The target was the molybdopterin synthase sulfur carrier subunit from Pseudomonadota.

Target sequence: MTSKVKILYFASLREAVGCAGEELDLPAGVGTVGALRSHLAARGEGWQALAAGRNVRAALNQKMAGADASLDAGDEVAFFPPVTGG

Starting nanobody, numbered sequentially along the chain: QLQLVESGGGLVQAGGSMRLSCAASGSITYSEMGWHRQAPGKQRELVAAIFFGETTYDDSVKGRFTISRDNTKNTVYLQMNSLKVEDTAVYYCAKRDLDDYPQLYWGQGTQVTVSS

Structure prediction before any mutation:
């Protein structure tokens, strides 16, 4: 039994990965936003835009989220580069 | 075309409260929304911004003003409490979409006048 989440990619991340979003059955051990980000980055190629050390922000269910935020079935995770406020 | 329509402005006595609304013609879910103001003879300045529940406030309004949003109504609000004469200005709603960054879209403005 796996937890399914919805993932959205914005701006330069959308361009790098080549899609606006996907639904994903979470692999075992992928239970946080940070773990999800690492899992996606491991796909290589355009997904390396999500690699550790890259300047990427995340939102979980429309709230800004840190790497330690826990994921549940039905969650929506958005990844985007930092935007300068203003 | 995207439209932002501010409402709720008017005349209020110092110490009073007022709530501004900004209705967007499209979704604001993945947008930074903000309120700016321009007093006579001054440059337009940021008052408050909200993005995914994160808020930013100008120091002059912290503790007195609260920005909020209702994504189901595509509306952003500015609750203004403990108003001062120096808060008198035209208040503008602003929207910045993640996918159209850095483009900033403006409403027409609503006048807020605080009398002593």
């Amino acid at each position: 039994m796996t937890s399914k989440v919805k993932i959205l990619y914005f701006a330069s991340l959308r361009e790098a990965v080549g899609c606006a979003g996907e639904e994903l059955d979470l692999p075992a051990g992928v239970g946080t936003v940070g773990a999800l980000r690492s899992h996606l980055a491991a796909r290589g190629e355009g997904w390396q835009a999500l690699a550790a050390g890259r300047n990427v922000r995340a939102a979980l269910n429309q709230k800004m989220a840190g790497a330690d935020a826990s994921l549940d079935a039905g969650d929506e995770v958005a990844f985007f580069p930092p935007v300068t406020g203003g | 075309q995207l439209q932002l329509v501010e409402s709720g402005g008017g005349l209020v006595q110092a110490g009073g409260s007022m709530r501004l609304s900004c209705a967007a013609s499209g979704s604001i879910t993945y947008s930074e929304m903000g309120w700016h103001r321009q007093a006579p003879g001054k440059q337009r300045e940021l008052v408050a911004a909200i993005f995914f529940g994160e808020t930013t406030y100008d120091d002059s309004v912290k503790g007195r003003f609260t920005i909020s949003r209702d994504n189901t109504k595509n509306t952003v609000y500015l609750q203004m409490n403990s108003l001062k004469v120096e808060d008198t200005a035209v208040y503008y709603c602003a929207k910045r979409d993640l996918d159209d960054y850095p483009q900033l879209y403006w409403g027409q403005g609503t006048q807020v006048t605080v009398s002593s």

All structures and binding outcomes described here were predicted by a model, not measured.

The first variant changed T to N at position 29 and Y to I at position 30, both in CDR1. It was predicted to bind worse than the starting design, which remained the reference. T29 had touched the target's Q62, while Y30 lay against target L8 and F10 and hydrogen-bonded to E76. Isoleucine's side chain cannot make that bond, but the variant had no reliable pose to confirm a cause.

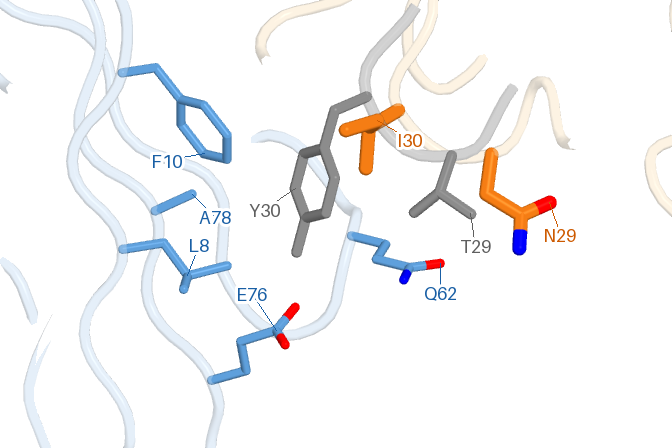
Positions 29 (T to N) and 30 (Y to I), with old side chains gray, new ones orange, and target residues including F10, Q62 and E76 blue. In every panel, a dashed line is a polar contact in that particular model; the text goes by what most predictions agree on, which may be fewer bonds.

Changing E to L at position 54 in CDR2 and Y to M at position 101 in CDR3 gave a poorer predicted binder. E54 had formed a salt bridge with target R57, and Y101 had touched target V83. Losing the charge pair may have mattered, though the new binding arrangement was uncertain.

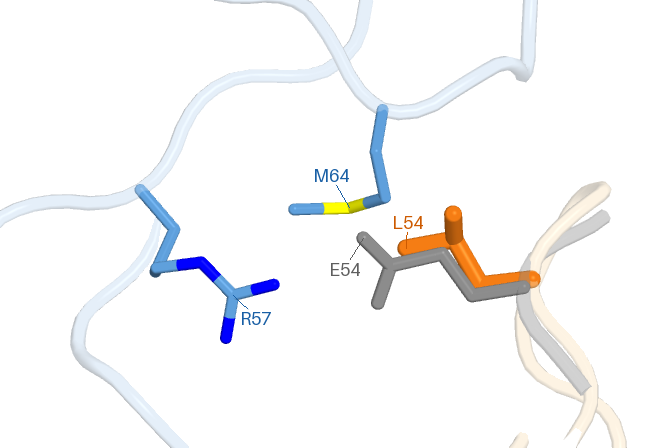
E to L at position 54 near target R57 and M64, with the variant overlaid on the earlier pose.

With T to I at position 29, the nanobody was predicted to bind better, and this became the reference. Both side chains met target Q62. Isoleucine keeps threonine's branching but is larger and nonpolar, so it may have fitted more snugly against the glutamine's carbon chain.

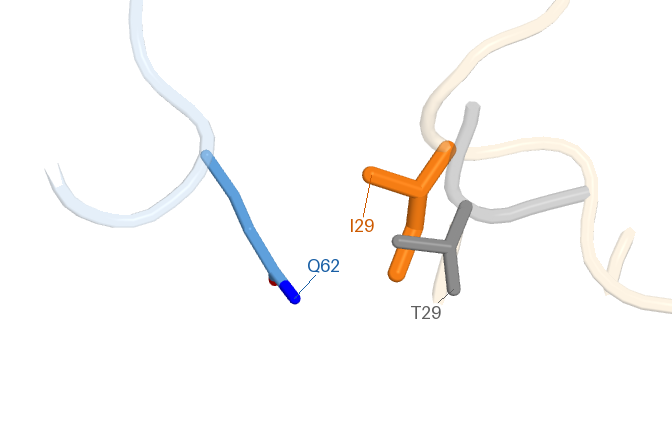
T to I at position 29, beside target Q62.

Next came I to M at position 29, a poorer predicted binder. Methionine still reached target Q62, so the contacts offered no clear explanation, although its flexible chain may cost more to hold in place.

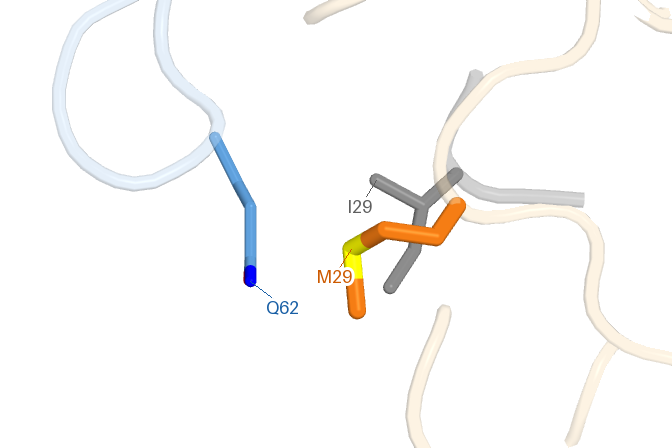
I to M at position 29, beside target Q62.

Two CDR3 substitutions, L to F at position 98 and L to T at position 104, made a far poorer predicted binder. L98 had rested on the target's F10 and F80, whereas L104 only grazed target G86. A bulky ring might have crowded the aromatic patch, but the variant could not be placed with confidence.

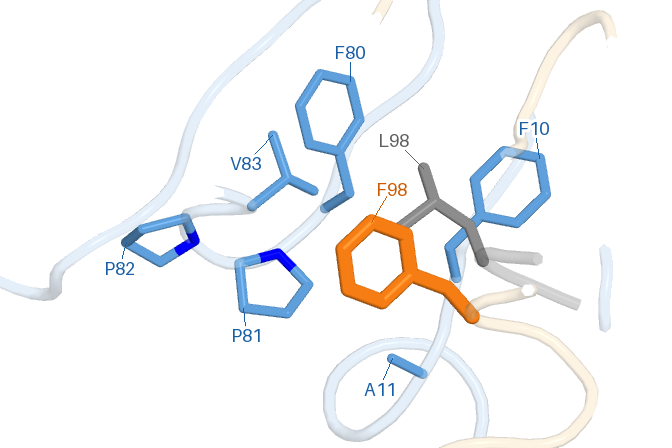
L to F at position 98, with target F10, F80 and V83.

The variant with F to L at position 51 in CDR2 and Y to I at position 101 was predicted to bind better and became the reference. L51 kept contact with target F80 and V83 and added M64, while position 101 moved from target V83 to A11. The binder's F52 also gained a contact with target K63 and a backbone hydrogen bond to M64. A smaller residue at 51 may have let CDR2 settle closer, though either substitution could have contributed.

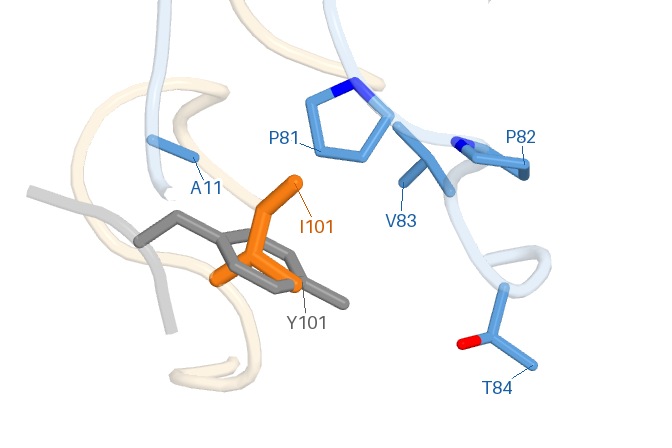
Y to I at position 101, near target A11 and V83.

After D to L at position 99 in CDR3, the design was predicted to bind far worse. Leucine still touched target F10 and made a backbone hydrogen bond to target R14, but aspartate's salt bridge to that arginine was gone. The binder's L98 also lost target F80. The charge pair probably helped anchor the loop.

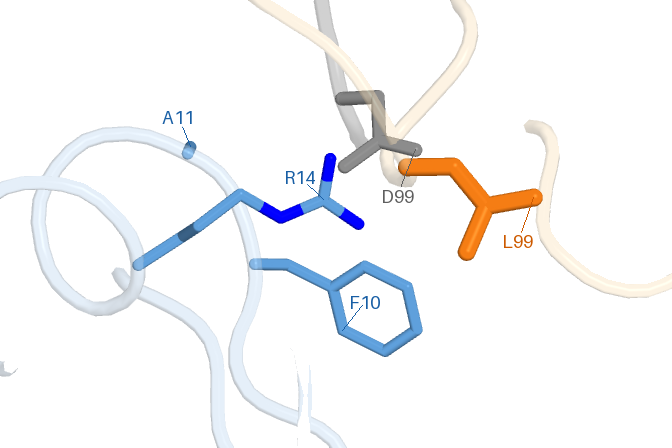
D to L at position 99, with target F10, A11 and R14.

Combining G to Y at position 34 in CDR1 with D to A at position 99 produced a far poorer predicted binder. G34 had just brushed target G86, and tyrosine found no lasting partner. Alanine gave up both the salt bridge to target R14 and the contact with F10, again suggesting a need for the acid.

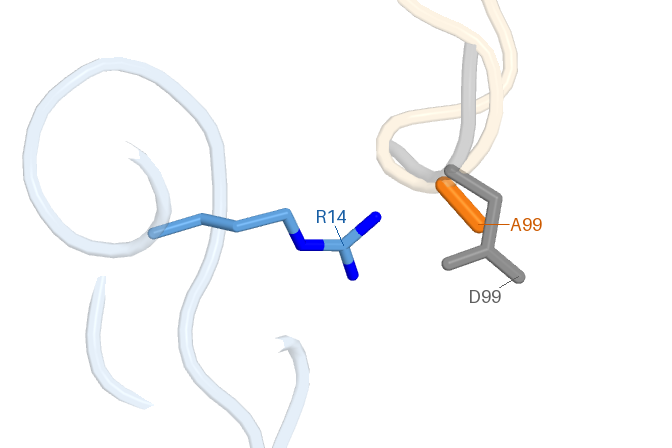
D to A at position 99 beside target R14, with the old binder overlaid on the new pose.

A variant carrying Y to H at position 30 and D to W at position 99 was predicted to bind worse. Histidine retained target F10 and E76 but lost L8. Tryptophan spread across target F10 and A20, yet could not form a salt bridge with R14. The added surface apparently did not offset the losses.

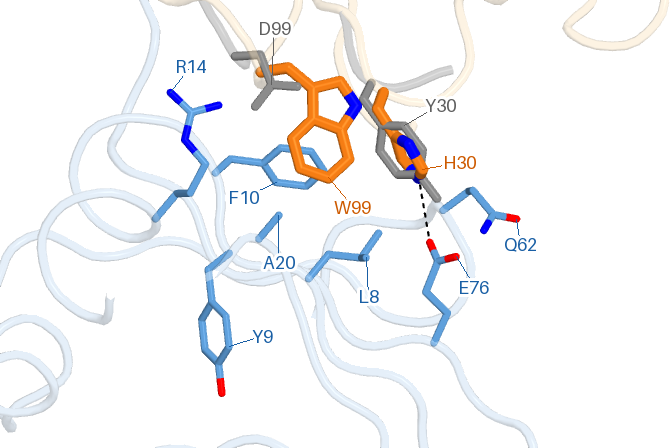
Y to H at position 30 and D to W at position 99, with target L8, F10, R14, A20 and E76.

Substituting E to I at position 32 in CDR1 yielded a poorer predicted binder. Glutamate had hydrogen-bonded to the backbone of G86, at the tip of the target's C-terminal tail. Isoleucine lay along the tail without that bond, and the binder's R96 lost its bond to the backbone of target T84. This exposed backbone seemed to prefer polar partners.

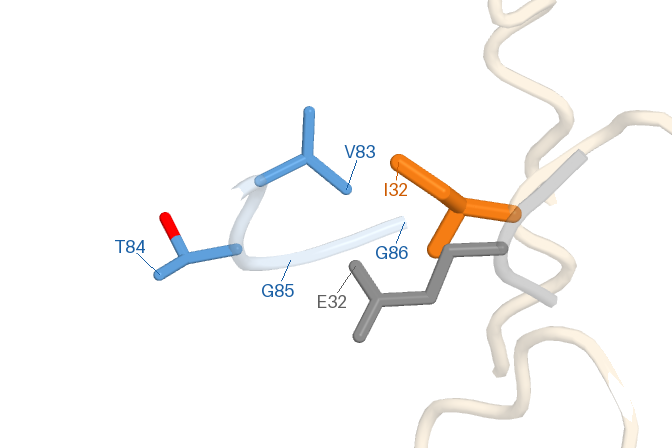
E to I at position 32, alongside target V83 through G86.

With F to Q at position 52 in CDR2 and A to Q at position 94 in CDR3, the nanobody was predicted to bind far worse. Q52 kept target M64 and F80 but lost A59, Q62, K63 and the backbone bond to M64. Position 94, previously just within reach of target G86, made no consistent contact. Removing the broad aromatic ring was the likelier cause, though it was not tested alone.

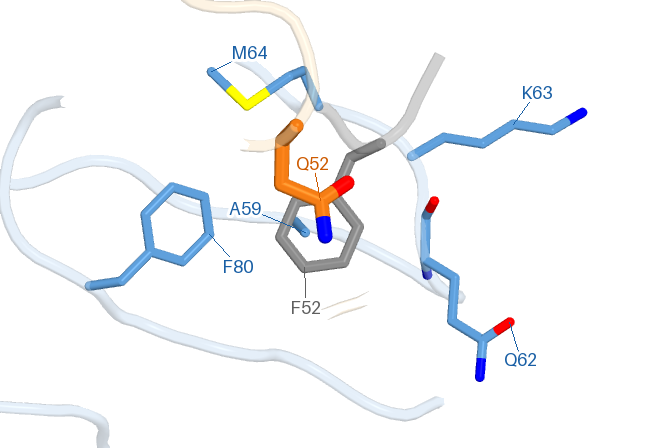
F to Q at position 52, among target A59, Q62, K63, M64 and F80.

The pairing of L to I at position 51 and R to E at position 96 in CDR3 was predicted to bind about as well as the reference, which was kept. I51 held target M64 but lost F80 and V83. Despite the reversed charge, E96 preserved the hydrogen bonds to target T84 and added one to the G85 backbone. Gains and losses may have cancelled.

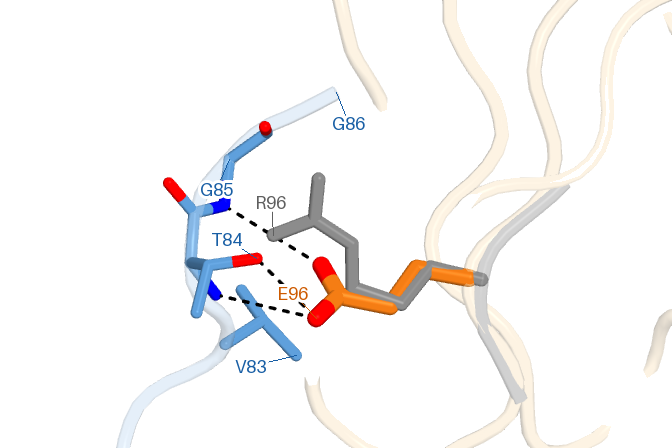
R to E at position 96, alongside target V83 through G86.

Changing I to N at position 29 made a poorer predicted binder. Contact with target Q62 persisted, and the binder's Y30 and N71 now reached it too. Those additions did not explain the result, which hinted at a preference for a branched, nonpolar side chain.

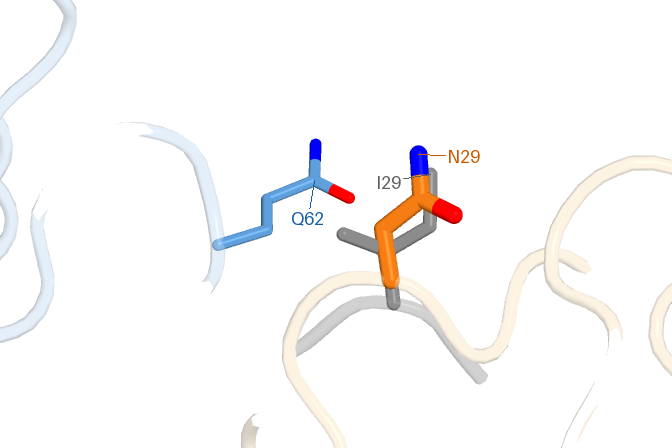
I to N at position 29, beside target Q62.

Together, F to H at position 52 and L to I at position 98 gave a far poorer predicted binder. Both original residues had leaned on target F80, from different loops. Altering polarity on one side and branching on the other may have disrupted that cluster, but no dependable pose emerged.

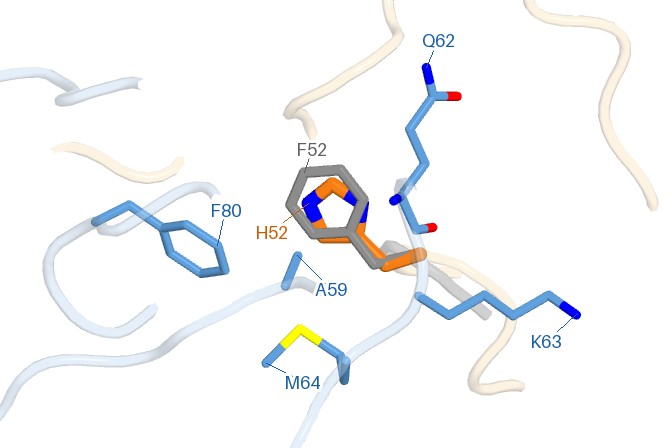
F to H at position 52, among target A59, Q62, K63, M64 and F80.

The variant with L to W at position 51 was predicted to bind far worse. Tryptophan kept target F80 and V83 but exchanged M64 for P82, and the binder's F52 lost its backbone bond to target M64. The large ring plausibly held CDR2 away from its partner.

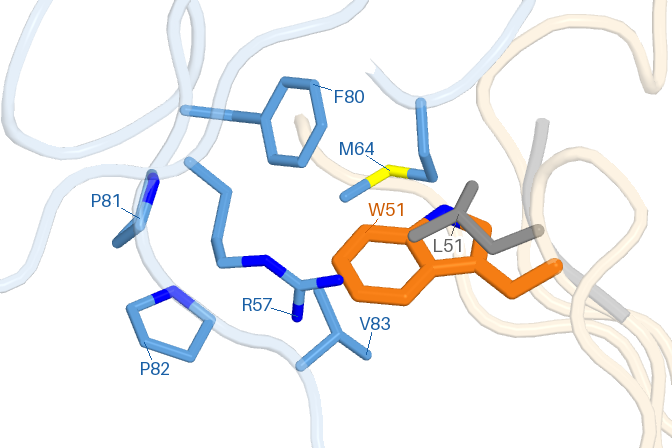
L to W at position 51, with target M64, F80, P82 and V83.

Introducing L to F at both positions 51 and 98 resulted in a far poorer predicted binder. F51 no longer touched target M64, and the neighbouring F52 backbone bond disappeared, as it had with tryptophan. F98 left target F80 for V83 and a backbone bond to A11. A new salt bridge from binder D100 to target R14 apparently could not compensate.

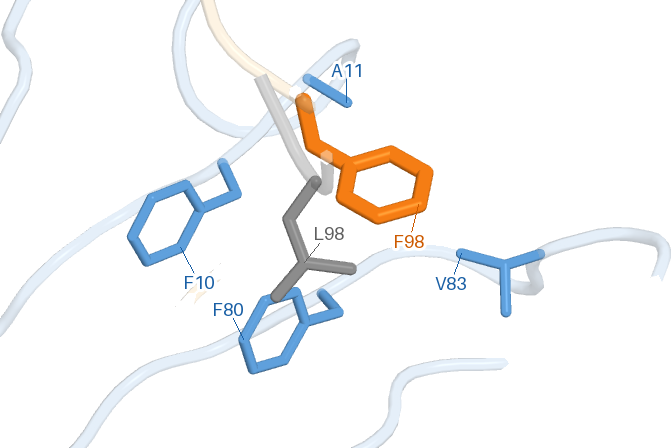
L to F at position 98, with target F10, A11, F80 and V83.

With E to S at position 32 and I to P at position 101, the design was predicted to bind better and became the reference. Serine hydrogen-bonded to the backbone of target G85, replacing glutamate's bond to G86. Proline kept target A11 and added V83. The binder's L98 also reached target V83, and D99 gained a hydrogen bond to the target's A11 backbone. Proline may have steadied CDR3 while serine maintained a polar link to the tail, but their effects were not separated.

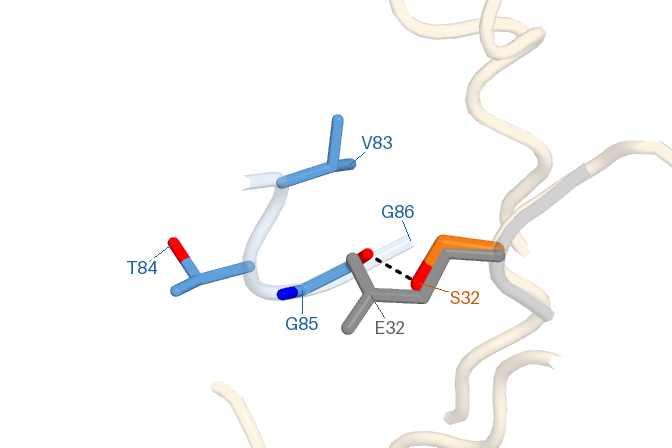
E to S at position 32, alongside target V83 through G86.

That variant was the best overall and a far better predicted binder than the start. It carried I29, S32, L51 and P101.

Final sequence: QLQLVESGGGLVQAGGSMRLSCAASGSIIYSSMGWHRQAPGKQRELVAAILFGETTYDDSVKGRFTISRDNTKNTVYLQMNSLKVEDTAVYYCAKRDLDDPPQLYWGQGTQVTVSS

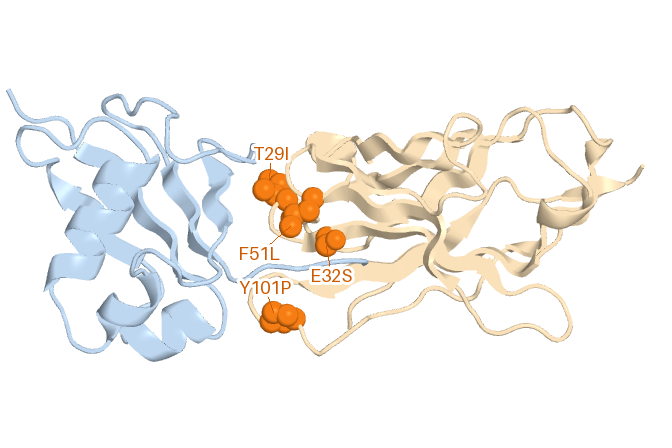
The final complex, with the target pale blue, the binder pale orange and side chains that differ from the start as orange spheres.

The predictions favored a binder that covered the target's F10, M64, F80 and V83 with carefully sized hydrophobic groups: phenylalanine at 52 and leucines at 51 and 98. Around these, they favored acids at 99 and 54 facing target R14 and R57, with firmer evidence for 99. Isoleucine at 29 suited target Q62, tyrosine at 30 combined packing with a hydrogen bond to target E76, and compact proline at 101 fitted by target A11 and V83. The target's tail appeared to want hydrogen-bonding partners at binder positions 32 and 96. The predictions argued against aromatic bulk at 51, removing the charge at 99 and placing a nonpolar residue at 32. From paired substitutions only, they also discouraged a polar residue at 52 or a ring at 98.